Sequence edits to a nanobody against a DUF1465 family protein

The target is a DUF1465 family protein from Sandarakinorhabdus: MAARGRKPKRVLPLRAHLDALYHDTIAVSEAARRWFDGPGRLWSEELPPPQRLAVSMEALGVTTRLLGVMNWLLHPAHDGEVKALQPIDCPEPPPLPADHPLLATEGGPIAMASRQALARAHQLIRDNGDTP

The starting nanobody, numbered sequentially along its chain: QLQLVESGGGLVQAGGSLRLSCTASGFAQLMGWFRQGPGKEREFVASINLIDGRANYADSVKGRFTISRDNAKNTLYLQMNSLKSEDTAVYYCAAGRYSDGYDLTDPDEVQYWGKGTRVTVSS

Every structure and binding outcome here is a computed prediction, and none comes from an assay.

Problem: Is the nanobody variant with Tyr98Lys and Gly101Ala predicted to be affinity-enhancing, affinity-reducing or neutral?

Solution: Affinity-reducing, by prediction, so the start remains the running best. The binder's Tyr98 rests against the target's helical Gln116 and Arg120, while Gly101 only grazes target Ala20. The variant has no reliable bound structure. Lysine would put a positive charge near Arg120 in place of a flat ring, a plausible cost, though the two edits cannot be separated.

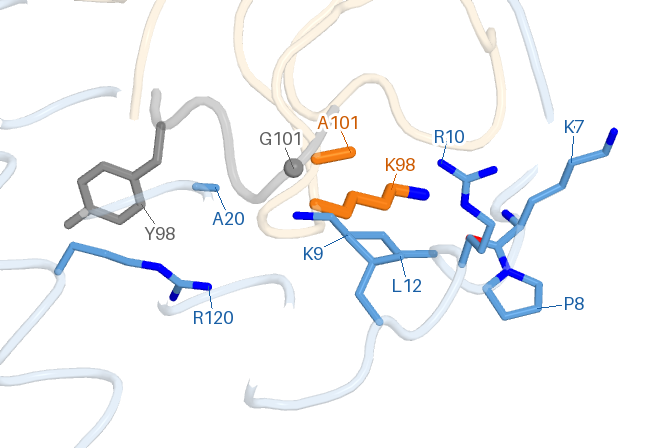
Tyr98Lys and Gly101Ala overlaid on the earlier pose, with old side chains gray, new ones orange and target residues, including Lys9, Ala20 and Arg120, blue. In every panel, a dashed line is a polar contact in that particular model; a bond that most other predictions lack is treated as absent in the text.

Problem: Do Phe27Arg and Ser99Tyr together raise predicted binding?

Solution: They don't; they lower it in the model. The binder's Phe27 lies on a largely nonpolar helical patch of target Pro109, Met112, Ala113 and Gln116, and its Ser99 hydrogen-bonds to target Asp24. The variant cannot be placed with confidence. Arginine may suit that patch poorly, tyrosine may be too large to stand in for serine, or both.

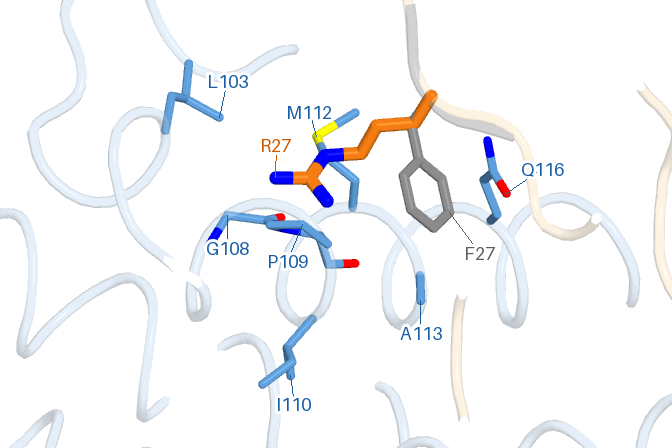
Phe27Arg overlaid on the earlier pose, near target Pro109, Met112, Ala113 and Gln116.

Problem: Does Glu109Lys weaken the modelled interaction between binder and target?

Solution: Yes, the modelled interaction weakens. The binder's Glu109 forms a salt bridge with target Arg10. Reversing its charge probably turns attraction into repulsion, although there is no dependable pose in which to check.

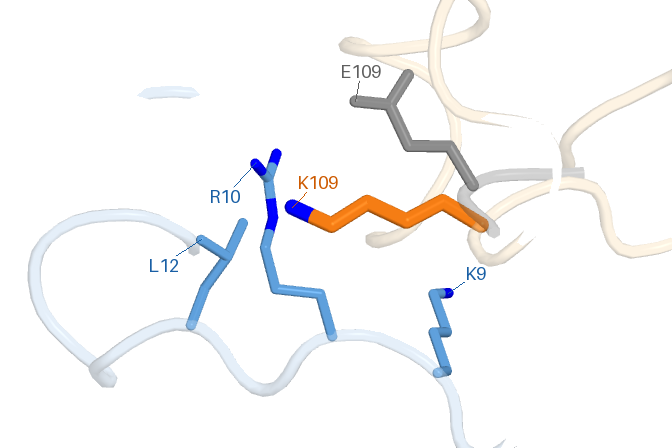
Glu109Lys overlaid on the earlier pose, near target Lys9, Arg10 and Leu12.

Problem: Is the Tyr102Thr variant predicted to bind more strongly?

Solution: No, it is predicted to bind more weakly. The binder's Tyr102 hydrogen-bonds to the backbone of target Arg10 and leans on both that residue and Leu12. Threonine keeps a hydroxyl but likely lacks the reach to do the same, and the variant's placement is uncertain.

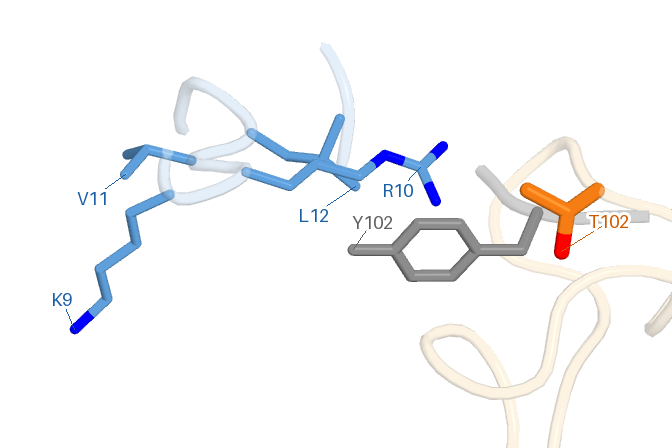
Tyr102Thr with target Lys9, Arg10, Val11 and Leu12.

Problem: Are Arg97Gln and Gln111Asp together expected to enhance affinity, reduce it or leave it alone?

Solution: They enhance predicted affinity by a wide margin, and this variant becomes the running best. Binder Arg97 only brushes target Gln116, whereas Gln97 makes a backbone hydrogen bond to it. Binder Gln111 hardly reaches target Lys9, whereas Asp111 forms salt bridges with both Lys9 and Arg10.

The pose also shifts. The binder's Asn71 gains a hydrogen bond to the backbone of target Thr105, its Glu109 loses the bridge to Arg10, and its Asp100 comes close to the similarly charged target Asp24. Both edits make the binder more negative, which plausibly suits the target's basic Lys9 and Arg10, but neither can take the credit alone.

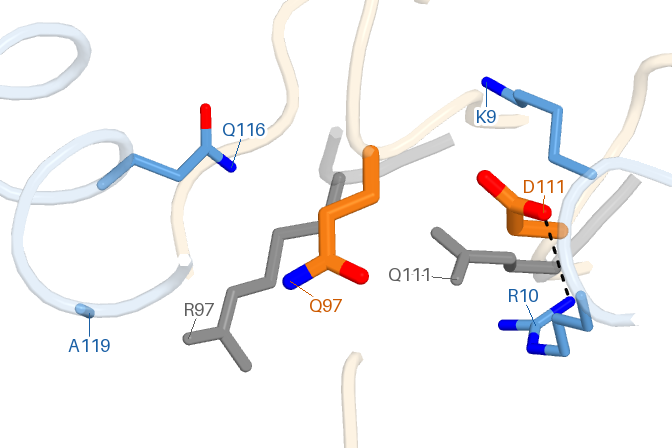
Arg97Gln and Gln111Asp with target Lys9, Arg10 and Gln116.

Problem: Does pairing Tyr98Trp with Asp106Ile raise computed binding?

Solution: It doesn't; computed binding falls sharply. In the running best, binder Tyr98 lies against target Gln116 and Arg120 and makes a backbone hydrogen bond to Lys9. Tryptophan keeps the packing and adds target Ala119, but loses that bond. Binder position 106 has no stable contact either way.

As the binder moves, its Asp100 and Tyr102 pick up contacts, but hydrogen bonds from its Gln29, Asn71 and Asp100 to target Gln116, Thr105 and Asp24, respectively, disappear. The larger ring may be pushing the interface out of register, though Ile106 could contribute.

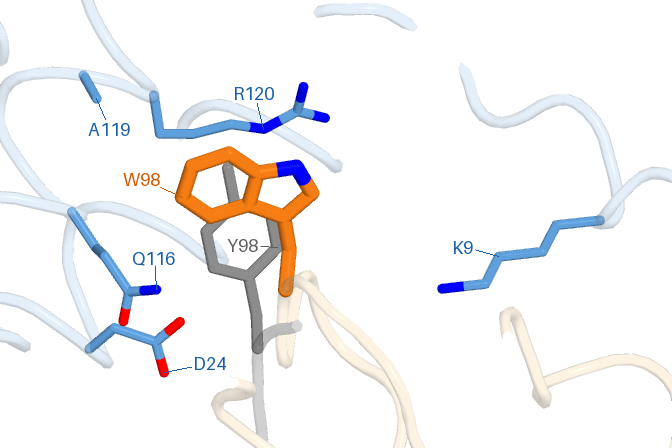
Tyr98Trp with target Lys9, Gln116, Ala119 and Arg120.

Problem: Do Tyr98Trp and Asp111Tyr weaken the predicted interaction?

Solution: Yes, the predicted interaction weakens greatly, and no trustworthy pose emerges. A neutral tyrosine at binder position 111 cannot form aspartate's salt bridges to target Lys9 and Arg10. Tryptophan may also disturb the fit against target Gln116 and Arg120, but again it arrives with another edit.

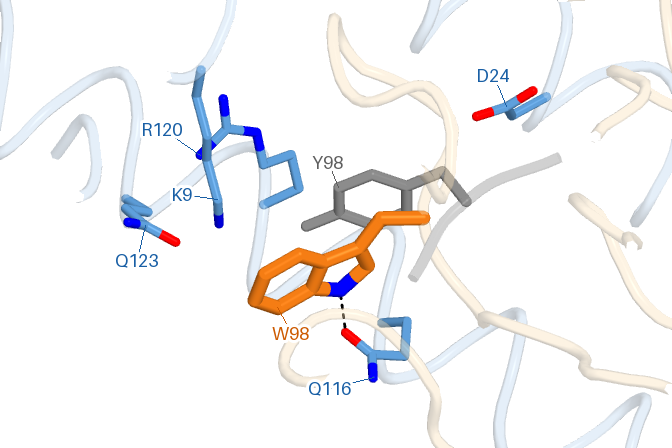
Tyr98Trp with target Gln116, Arg120 and Gln123.

Problem: Is the variant with Ser99Met and Asp111Lys predicted to bind more strongly?

Solution: No, it is predicted to bind far more weakly, with no convincing bound arrangement. Methionine lacks the hydroxyl that binder Ser99 can offer target Asp24, and Lys111 would face the target's positive Lys9 and Arg10. Either change could account for the drop.

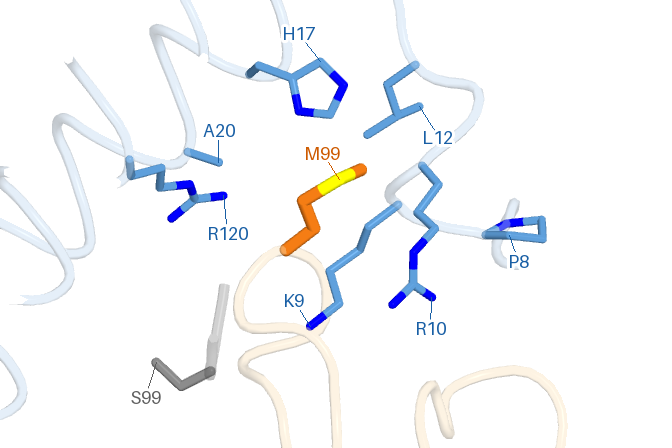
Ser99Met overlaid on the earlier pose, near target His17, Ala20 and Arg120.

Problem: Does Ser99His count as affinity-enhancing, affinity-reducing or neutral in the model?

Solution: Strongly affinity-reducing, as modelled. Histidine keeps serine's hydrogen bond to target Asp24 and adds packing against it, but the binder's Gln29 loses its hydrogen bond to target Gln116. A larger residue here seems to gain local contact at the expense of the fit elsewhere.

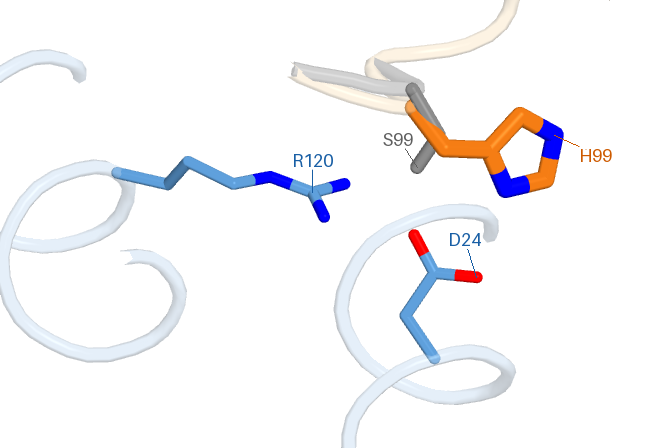
Ser99His with target Asp24 and Arg120, the old binder overlaid on the new pose.

Problem: Does Phe27Arg on its own raise predicted binding?

Solution: It doesn't; predicted binding drops steeply. The binder gives up the ring that covers target Pro109, Met112, Ala113 and Gln116, and no longer settles into a clear pose. This edit is thus harmful without Ser99Tyr, probably because a charged, flexible side chain is a poor partner for a mostly hydrophobic surface.

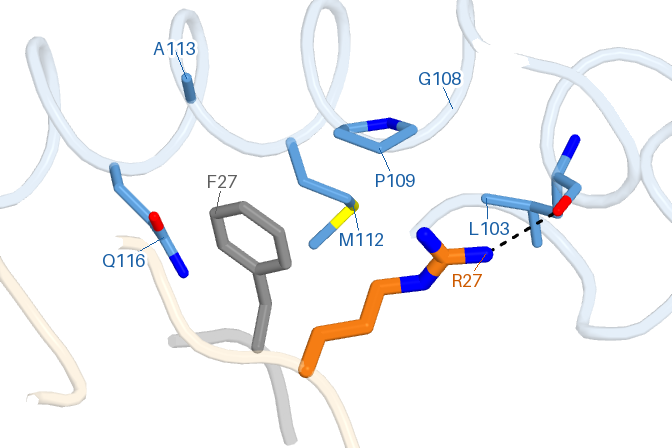
Phe27Arg with target Pro109, Met112, Ala113 and Gln116.

Problem: Does Gln29His weaken the computed interaction?

Solution: Yes, the computed interaction is much weaker. The binder's Gln29 hydrogen-bonds to target Gln116. Histidine can form hydrogen bonds too, but its rigid ring may not reproduce the geometry; the variant's pose is too uncertain to tell.

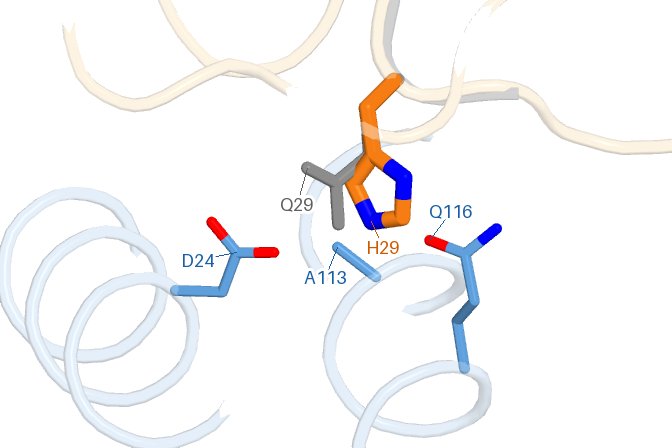
Gln29His overlaid on the earlier pose, near target Asp24, Ala113 and Gln116.

Problem: Is the Asp106Asn variant predicted to bind more strongly?

Solution: Yes, it is predicted to bind more strongly, and Asn106 joins Gln97 and Asp111 in the running best. The edit removes a negative charge while keeping nearly the same shape. Neither residue holds a lasting contact with the target, so the contacts do not explain the gain.

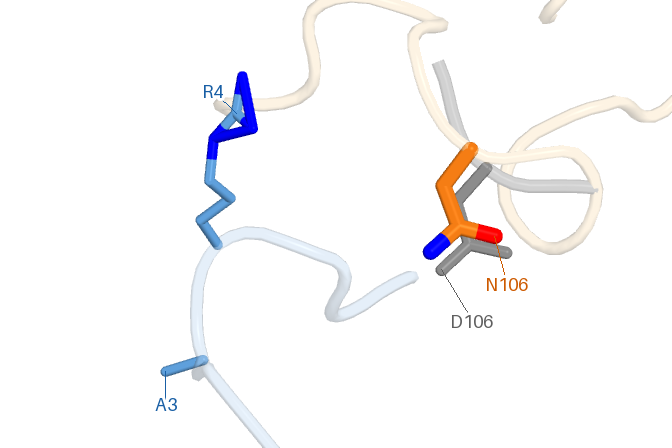
Asp106Asn with target Ala3 and Arg4.

Problem: Is Leu50Ile expected to be affinity-enhancing, affinity-reducing or neutral?

Solution: Affinity-reducing, with a large predicted loss. Binder Leu50 just skims target Pro109, and Ile50 makes no consistent contact. The pose changes: binder Ile51, Asp100 and Tyr102 gain contacts, but Asn71 loses both its packing against target Ala104 and its hydrogen bond to Thr105. Isoleucine branches closer to the backbone, which may reshape the binder's loop and alter how it sits.

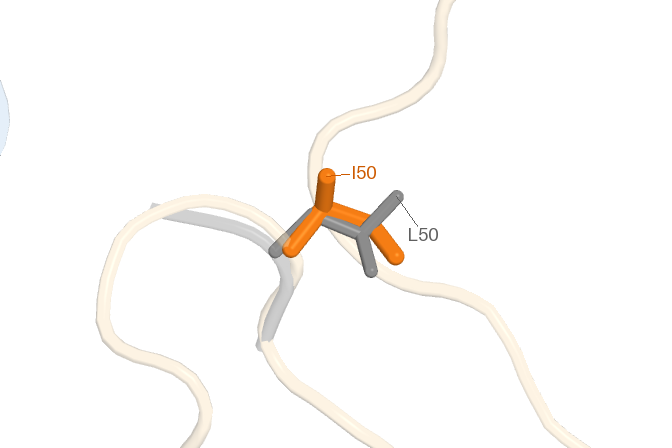
Leu50Ile with the old binder overlaid on the new pose and no target residue near enough to draw.

Problem: Does Asp100Leu raise modelled binding?

Solution: It doesn't; modelled binding is far lower. Binder Asp100 sits near the negative target Asp24 but also forms a salt bridge with target Arg120. Leucine removes both interactions and rests on target Ala20, while the pose shifts and binder Asn71 leaves target Ala104. The bridge appears to be worth more than the repulsion costs.

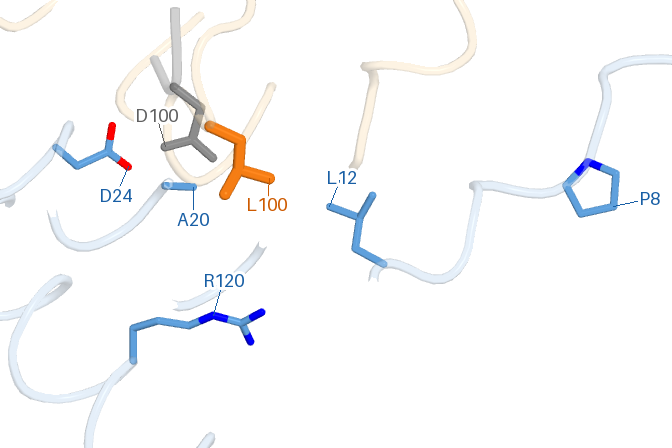
Asp100Leu with target Ala20, Asp24 and Arg120.

Problem: Does Gln29Asn weaken the predicted interaction?

Solution: Yes, it is predicted to weaken it severely. In the running best, binder Gln29 hydrogen-bonds to both target Asp24 and Gln116, whereas the variant has no credible pose. Asparagine carries the same amide on a chain one carbon shorter, which suggests, along with the histidine result, that reach and geometry matter here.

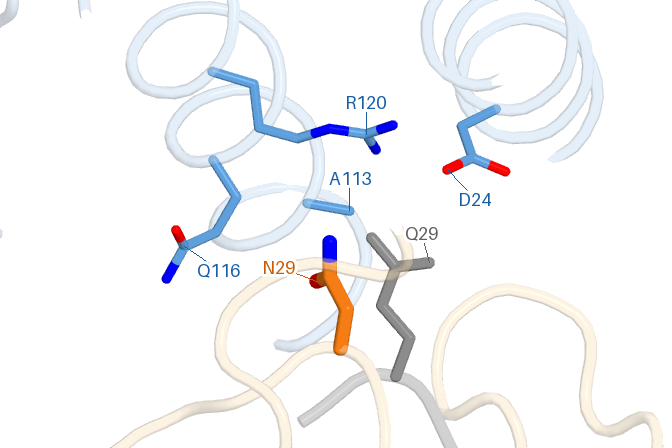
Gln29Asn with target Asp24, Ala113, Gln116 and Arg120.

Problem: Is the Ile51Val variant predicted to bind more strongly?

Solution: Yes, its predicted binding is stronger, and it becomes the running best. Binder Ile51 touches target Pro109 and Ala113, while Val51 nestles against target Val28. Valine is still branched and hydrophobic but one carbon smaller, and may fit more comfortably against these helices.

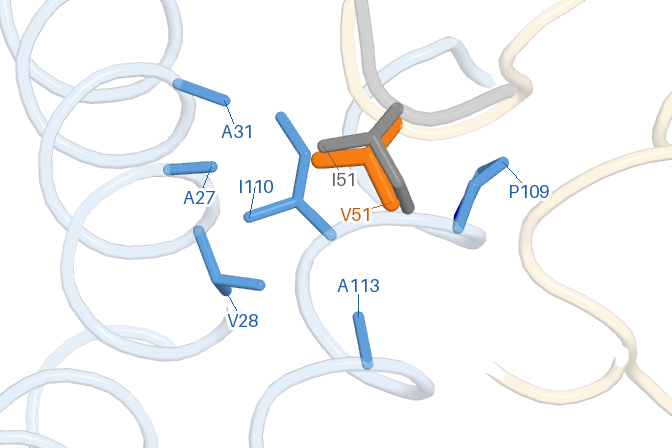
Ile51Val with target Val28, Pro109 and Ala113.

The best design overall carries Ile51Val, Arg97Gln, Asp106Asn and Gln111Asp. Its interface is confidently modelled, and it is predicted to bind far better than the start.

Its sequence: QLQLVESGGGLVQAGGSLRLSCTASGFAQLMGWFRQGPGKEREFVASINLVDGRANYADSVKGRFTISRDNAKNTLYLQMNSLKSEDTAVYYCAAGQYSDGYDLTNPDEVDYWGKGTRVTVSS

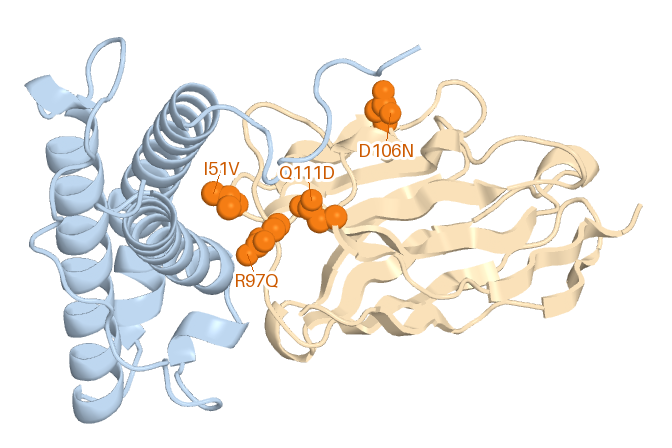
The final complex, with the target pale blue, the binder pale orange and side chains that differ from the start as orange spheres.

Against this target, the predictions favor closely fitted nonpolar side chains on the helices. The binder's Phe27 covers the patch around target Pro109 and Met112, its Leu50 meets Pro109, and its Val51 meets Val28. The ring of binder Tyr98 lies on target Gln116 and Arg120, while binder Asn71 and Ala72 rest on target Ala104.

They also favor specific polar partners: glutamine at binder position 29 to reach target Gln116, aspartate at 100 to pair with Arg120, and Asn71 bonded to the backbone of Thr105. In the binder, Gln97 and Asp111 are favored as a pair, although the salt bridges of Asp111 are not among the final model's main contacts. Small Ser99 and neutral Asn106 are preferred too, as are Tyr102 and Glu109 in the starting design.

The predictions argue against positive charge at binder positions 27 and 109, and possibly at 98 and 111, as well as bulk at 99 and loss of the acid at 100. They also call for care with conservative edits at 29 and 50, where a small change of shape brings a large predicted cost.